# Side-chain changes in a nanobody directed at human SLAM family member 5

The binder, a nanobody (VHH), covered a patch of β-strands and adjoining loops on the Ig-like V-type domain of human SLAM family member 5. This surface combined aliphatic side chains, polar groups and exposed backbone. None of the binders was made or assayed, and all structures and binding effects were computed.

Target sequence: IFTVNGILGESVTFPVNIQEPRQVKIIAWTSKTSVAYVTPGDSETAPVVTVTHRNYYERIHALGPNYNLVISDLRMEDAGDYKADINTQADPYTTTKRYNLQIY

Starting binder sequence: EVQLLESGGGLVQPGGSLRLSCAASGFTSRTGAMYWVRQAPGKGPEWVSTILGKGGPTYYADSVKGRFTISRDNSKNTLYLQMNSLRAEDTAVYYCAKKELISGGTNKDYRGQGTLVTVSS

Co-folded model of the target and the binder:
Amino acid sequence: IFTVNGILGESVTFPVNIQEPRQVKIIAWTSKTSVAYVTPGDSETAPVVTVTHRNYYERIHALGPNYNLVISDLRMEDAGDYKADINTQADPYTTTKRYNLQIY
Amino acid sequence: EVQLLESGGGLVQPGGSLRLSCAASGFTSRTGAMYWVRQAPGKGPEWVSTILGKGGPTYYADSVKGRFTISRDNSKNTLYLQMNSLRAEDTAVYYCAKKELISGGTNKDYRGQGTLVTVSS
Repeated sequence: IFTVNGILGESVTFPVNIQEPRQVKIIAWTSKTSVAYVTPGDSETAPVVTVTHRNYYERIHALGPNYNLVISDLRMEDAGDYKADINTQADPYTTTKRYNLQIY
Repeated sequence: EVQLLESGGGLVQPGGSLRLSCAASGFTSRTGAMYWVRQAPGKGPEWVSTILGKGGPTYYADSVKGRFTISRDNSKNTLYLQMNSLRAEDTAVYYCAKKELISGGTNKDYRGQGTLVTVSS
């Protein structure tokens, strides 16, 4: 589990650090609710974010090509455990990364 | 209708500087994330830099950190890229892009026609 520290009202980055962006099929982000799906865009430079819970609308961003996730405008209720389930085209297994977001 | 119009490209010597501009129009929000992508001849597209709404925070590809600065003026709906210490490998068509939230929580990407930057002796 990777600890992520954020400041209320600011932005925080969850490091995913994808090394082979062409291999990414989908990354599913969850916390106590669903958060978002991140998929490749038409190019490898701008991942597409589909936010899946209204609590996160307009606050979830994905950076290309490393697929790092940014939550902006942090709220105290954002604190807690986050999971990224990474599915790649070549790998039959889901790789899971886990984070604990602390907000001060 | 949505439009992104890049300008400011041109021919410049190595070590020189250019400032790119991108005028955005037709978007329902002035605060969506904006970013620059470039495509060098014979290569795939490369993400350069992103700026989030309200004028920050900013993020950069390692290849341009310390040399390029992204900024925006939300009152003019304009994105900028200040490019300093230019190198031959920075030669590319530079595209402005903007994300806009649409129904269902999906961010739709829009991209301009691009502006050519050539860095050559």

Residues were numbered sequentially along each chain, without an antibody numbering scheme. The starting binder served as the first lead, and each design was built on the current lead and compared with it.

## The CDR3 strand pairing and the CDR2 face

The binder bearing T106L was predicted to underperform the current lead. Thr106 in CDR3 had formed a hydrogen bond with target Thr50, which a leucine side chain cannot do. The new complex could not be modelled reliably, so it remained unclear whether that loss was the cause.

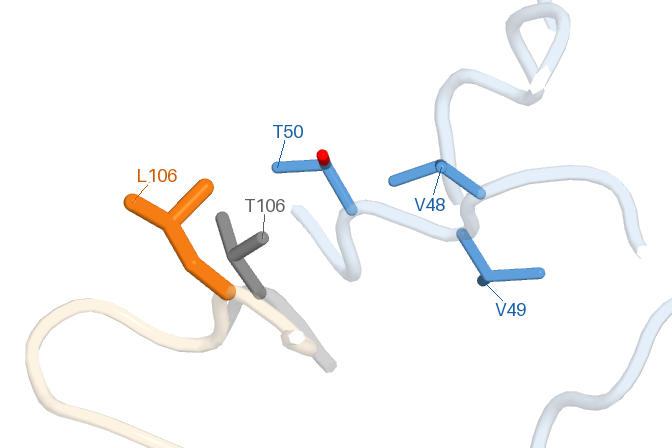
T106L beside target Val48, Val49 and Thr50, with the old side chain in gray, the new one in orange and target residues in blue. The close-ups each come from a single predicted structure, whose polar contacts are dashed; the discussion ignores those that don't recur across predictions.

When the binder acquired P57H/N107W, the complex was predicted to be less stable. Binder Pro57 had only grazed target Ser11, while binder Asn107 had paired backbone to backbone with target Val49. The new residues could not be placed with confidence, and neither change could be blamed alone.

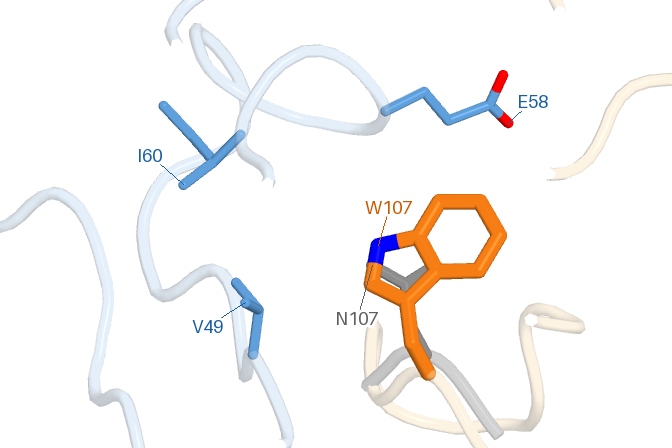
N107W with target Val49, Glu58 and Ile60.

With Y59T/G105Y on the binder, predicted binding went down. Binder Tyr59 had rested on target Leu63 and Val70, and binder Gly105 had shared a backbone hydrogen bond with target Val51. No dependable structure emerged, but threonine may have been too short for the hydrophobic patch, or tyrosine too bulky for the pairing.

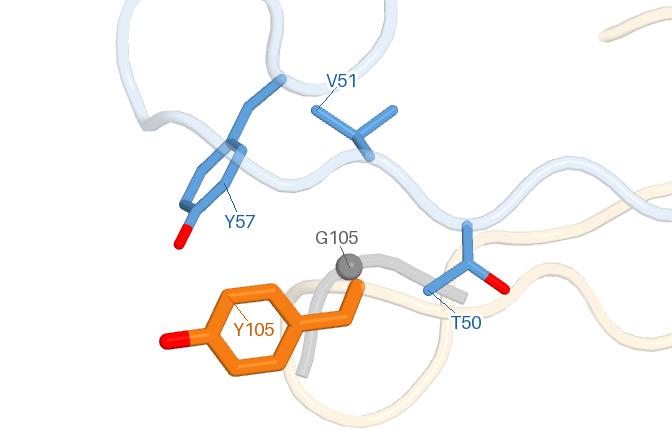
G105Y with target Thr50, Val51 and Tyr57.

For this binder, L52W was predicted to hinder binding severely. Leu52 in CDR2 had lain against target His61. The much larger indole may not have fitted there, although the binding geometry was too uncertain to show this.

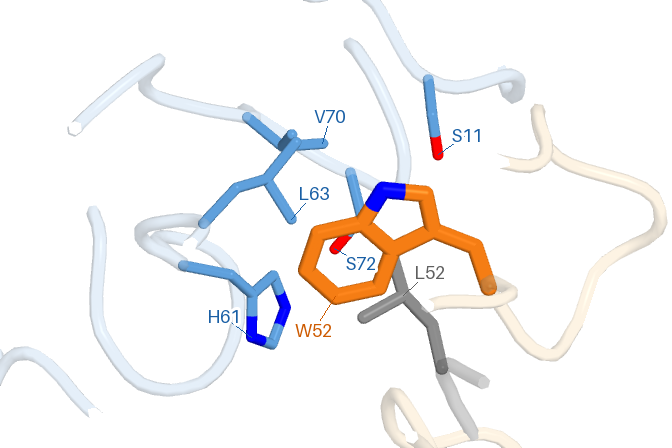
L52W among target Ser11, His61, Leu63, Val70 and Ser72.

The binder bearing N107Y was predicted to perform like the current lead, which was retained. Tyr107 preserved the main-chain hydrogen bond with target Val49, an interaction that needs no particular side chain. Elsewhere, target Ser43 exchanged packing with binder Pro45 for a hydrogen bond with binder Arg111.

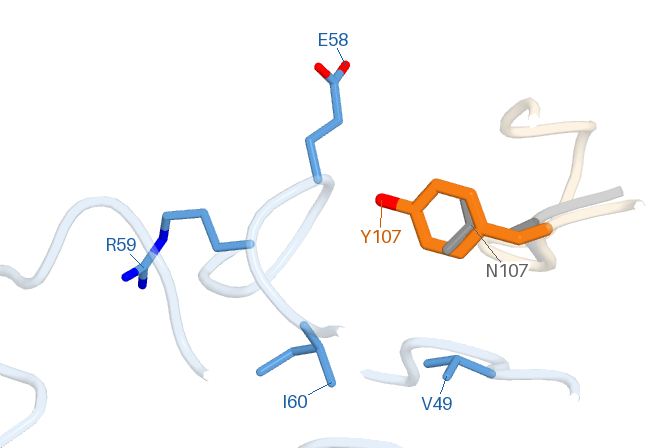
N107Y with target Val49, Glu58, Arg59 and Ile60.

With N107K in the binder, the complex was expected to be about as stable as before, and the change was not kept. Lys107 only brushed target Thr50, but binder Thr106 took over the backbone bond with target Val49, and binder Gly104 paired with target Val51. This shifted pairing may have offset the contacts lost by binder Pro45, Lys99 and Leu101.

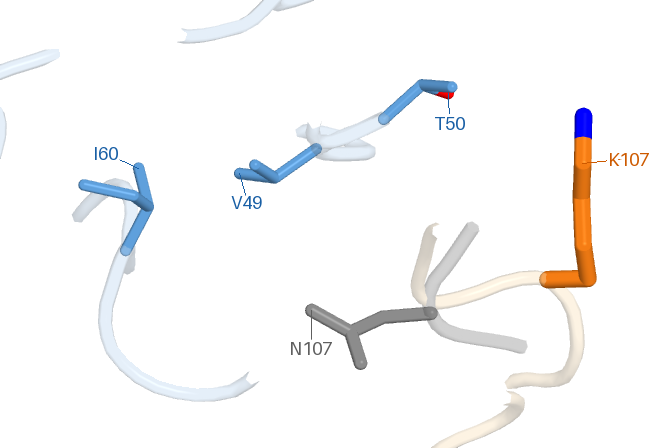
N107K with target Val49, Thr50 and Ile60.

## The target's Glu58 loop and neighbouring surface

With G55R/L101Y on the binder, predicted binding went up, and this design became the current lead. Like the leucine before it, Tyr101 packed against target Glu58, but it added a hydrogen bond to the backbone of target Ile60, plausibly through its hydroxyl. Binder position 55 had no persistent contact before or after.

Binder Leu52 and Lys99 gained packing with target Val70 and Ala46, respectively, and binder Tyr59 bonded to target Thr13, while binder Pro45 left target Ser43. The contacts pointed toward the new tyrosine, but its contribution was not isolated.

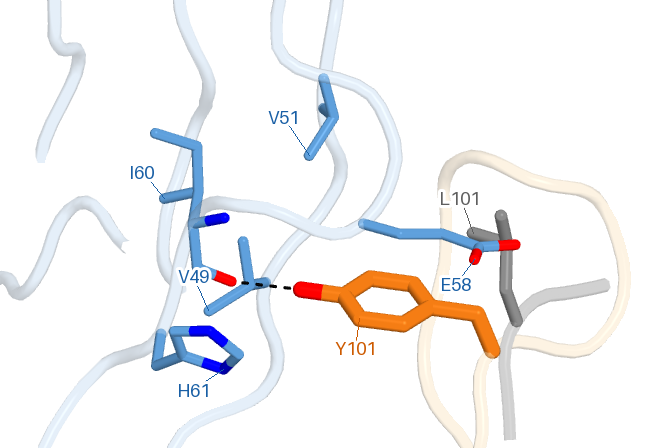
L101Y with target Val49, Val51, Glu58, Ile60 and His61.

For this binder, D109Y was predicted to hinder binding greatly. Asp109 in CDR3 had made only marginal contact with target Ala46, and the altered binder could not be positioned reliably. The contacts did not explain so large a loss, though the aspartate may have supported the loop's shape.

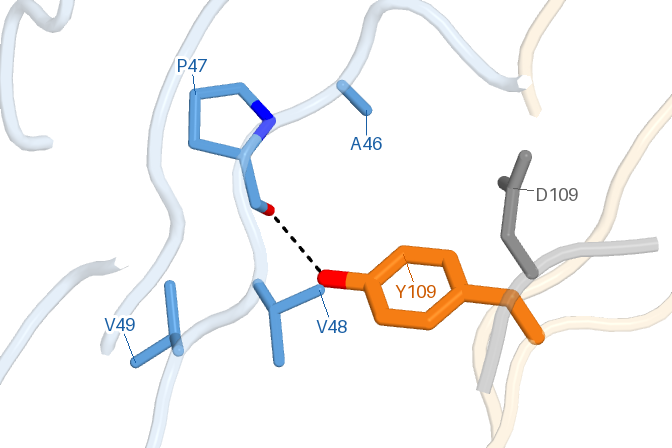
D109Y with target Ala46, Pro47, Val48 and Val49.

The binder bearing L52R/T106Q fell far below the current lead in predicted binding. Binder Leu52 had packed against target His61 and Val70, and binder Thr106 had bonded to target Thr50. The replacements gave no trustworthy arrangement. Taken with L52W, this suggested that position 52 tolerated large side chains poorly, although the glutamine may have contributed.

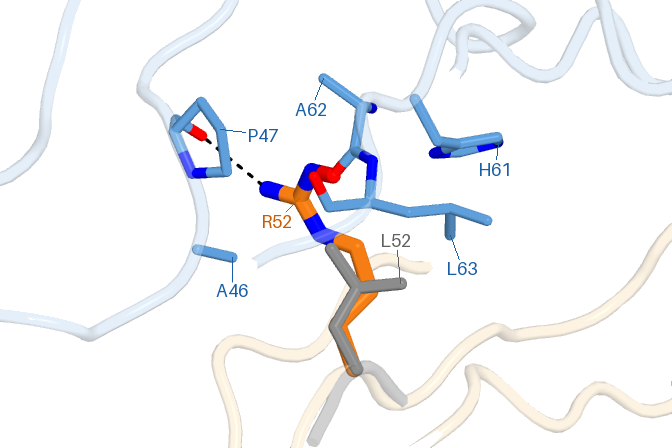
L52R, with the old binder laid onto the new pose, near target Ala46, Pro47, His61, Ala62 and Leu63.

Once the binder acquired A33P/T106W, the complex was predicted to be more stable, and both changes were carried forward. Trp106 replaced the hydrogen bond to target Thr50 with packing, and Pro33 lightly touched target His61, where alanine had made no steady contact. Binder Pro45 regained target Ser43, whereas binder Tyr59 lost its bond to target Thr13 and binder Lys99 lost target Ala46 and Pro47. A broad indole may have covered Thr50 better than leucine could, or proline may have stiffened CDR1.

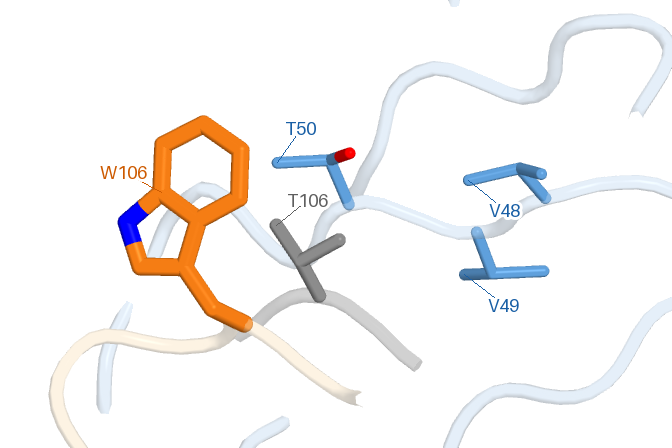
T106W with target Val48, Val49 and Thr50.

## The interface rim and the CDR3 contacts

With G56S on the binder, predicted binding rose, giving a new lead. Neither glycine nor serine held a steady contact with the target. However, neighbouring Lys54 now packed against target Asp73, and binder Arg55 packed against target Gly9 and bonded to its backbone, while binder Pro57 left target Ser11. Serine probably acted indirectly, by favoring a different shape of the CDR2 loop.

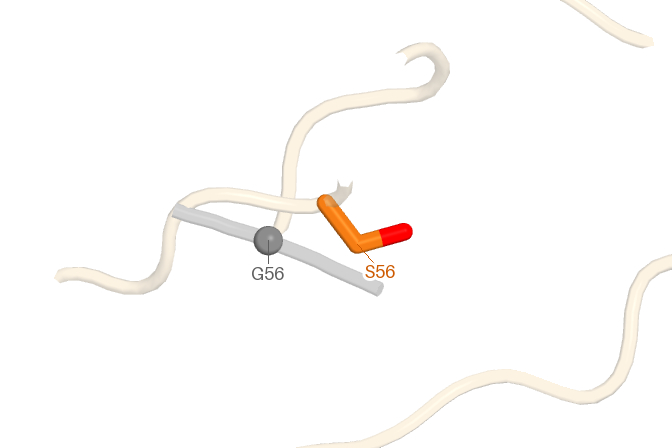
G56S, with no target residue close enough to be drawn.

For this binder, G105T was predicted to hinder binding. Threonine packed against target Thr50 and Val51 but gave up glycine's backbone bond with Val51. Binder Trp106 moved from target Thr50 to His61, hydrogen bonds around target Glu58 were rearranged, and binder Arg55 lost its packing with target Gly9. The added contacts apparently did not repay the disturbed strand pairing.

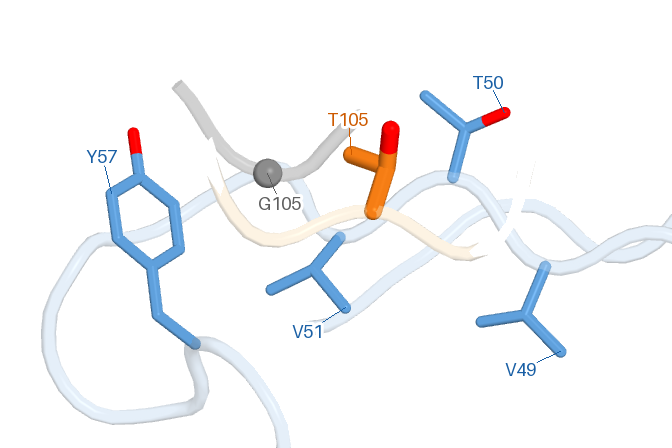
G105T with target Val49, Thr50, Val51 and Tyr57.

The binder bearing T31Y roughly matched the current lead in predicted binding and was set aside. Thr31 in CDR1 had scarcely reached target Glu58, and tyrosine found no lasting partner, consistent with a peripheral position. Binder Trp47 gained packing with target Leu63, while binder Lys54 lost target Asp73 and binder Tyr101 lost a bond it had by then formed with the backbone of target Glu58.

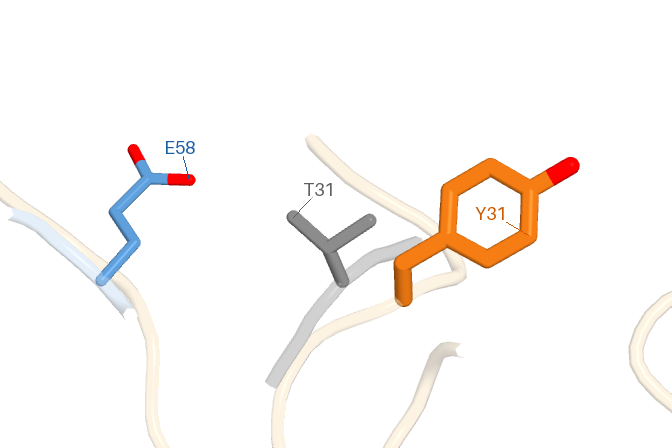
T31Y with target Glu58.

When the binder acquired K54R, the computed stability of the complex stayed about the same, and lysine was retained. Arginine lay against target Asp73 as lysine had, suggesting that either long, basic side chain suited this acidic edge. Renewed contacts of binder Pro57 with target Ser11 and binder Lys99 with target Pro47 brought no evident benefit.

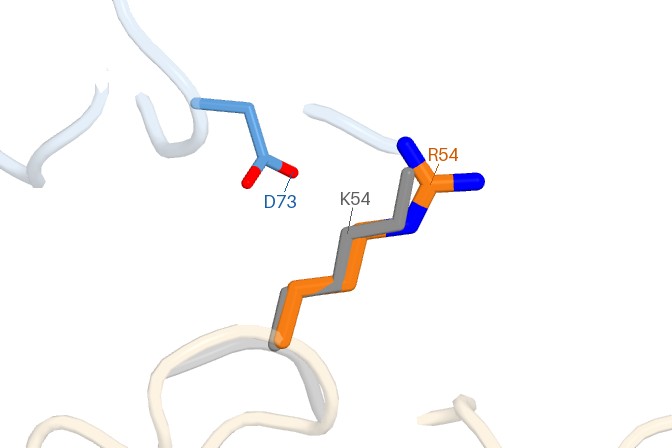
K54R with target Asp73.

With G105M on the binder, predicted binding fell. Methionine packed against target Val48 and Thr50 in place of the backbone bond with target Val51. Binder Tyr35, Trp106 and Asn107 lost contacts with target Ala46, Thr50 and Val49, respectively, although binder Pro57 and Lys99 gained others. As with threonine, a side chain here appeared to disrupt the close approach of CDR3.

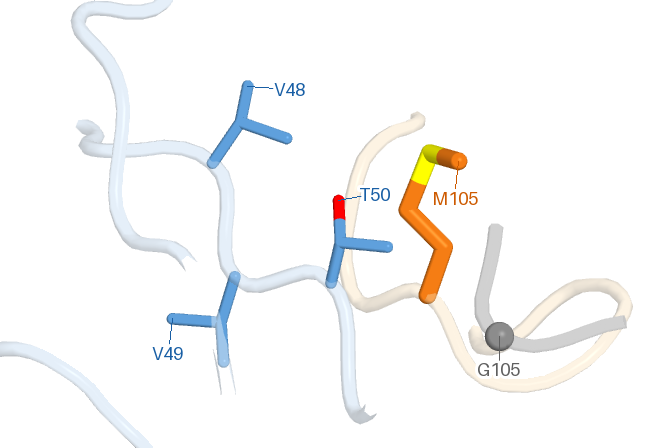
G105M, with the old binder laid onto the new pose, beside target Val48, Val49 and Thr50.

For this binder, T50Y/Y101Q was predicted to hinder binding strongly. Binder Tyr50 still packed against target Leu63, and Gln101 still packed against target Glu58, bonding to that residue but no longer to its backbone. Binder Tyr35 lost target Ala46 and binder Arg55 lost target Gly9, despite gains that included a salt bridge from binder Lys54 to target Asp73. Crowding at binder position 50 or removal of the ring at 101 could have been responsible.

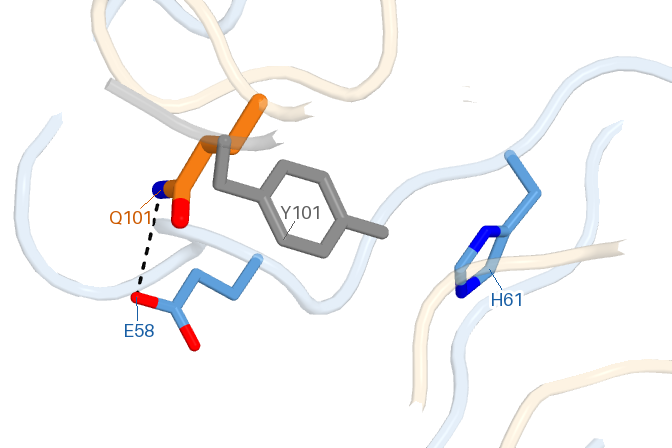
Y101Q with target Glu58 and His61.

The binder bearing R55K was predicted to perform like the current lead and did not replace it. Lysine preserved arginine's packing and hydrogen bond with target Gly9, and formed a salt bridge with target Glu10, against which arginine had packed. Binder Trp106 lost contact with target Thr50. Either basic residue appeared adequate at this rim.

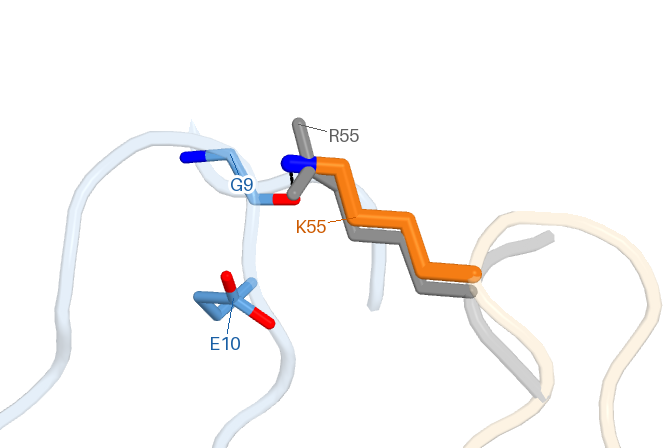
R55K with target Gly9 and Glu10.

## The whole interface

The best design carried A33P/G55R/G56S/L101Y/T106W. It was predicted to bind far better than the starting binder, and its interface was modelled with moderate confidence.

Final binder sequence: EVQLLESGGGLVQPGGSLRLSCAASGFTSRTGPMYWVRQAPGKGPEWVSTILGKRSPTYYADSVKGRFTISRDNSKNTLYLQMNSLRAEDTAVYYCAKKEYISGGWNKDYRGQGTLVTVSS

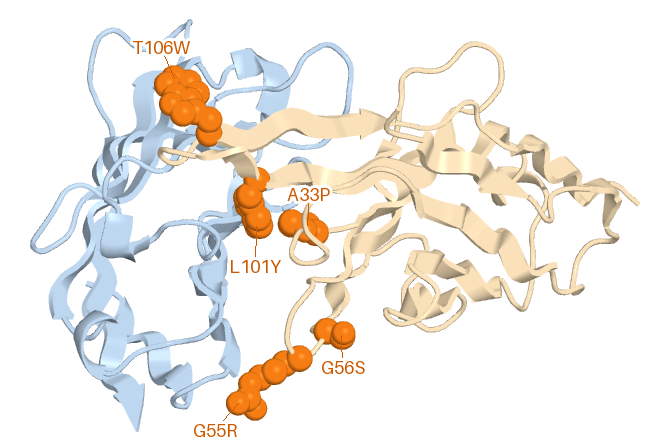
The whole final complex, with the target in pale blue, the binder in pale orange and the side chains that differ from the start as orange spheres.

The predictions favored a CDR3 that hydrogen-bonded to the backbone of target Val49 and Val51, with glycine at binder position 105 and some freedom at 107, where asparagine, tyrosine and lysine fared alike. Aromatic residues at binder positions 101 and 106 covered target Glu58 and Thr50, although each arrived with a second change.

On the adjoining surface, the favored binder kept Thr50, Leu52 and Tyr59 against target His61, Leu63 and Val70, with binder Tyr35, Pro45 and Trp47 resting on the target's loops. At the rim, the predictions favored serine at binder position 56 and accepted either lysine or arginine at 54 and 55, facing target Asp73 and Glu10. They argued against adding a side chain at binder position 105, enlarging Leu52, or placing leucine at 106 or tyrosine at 109, and against the combinations P57H/N107W and T50Y/Y101Q.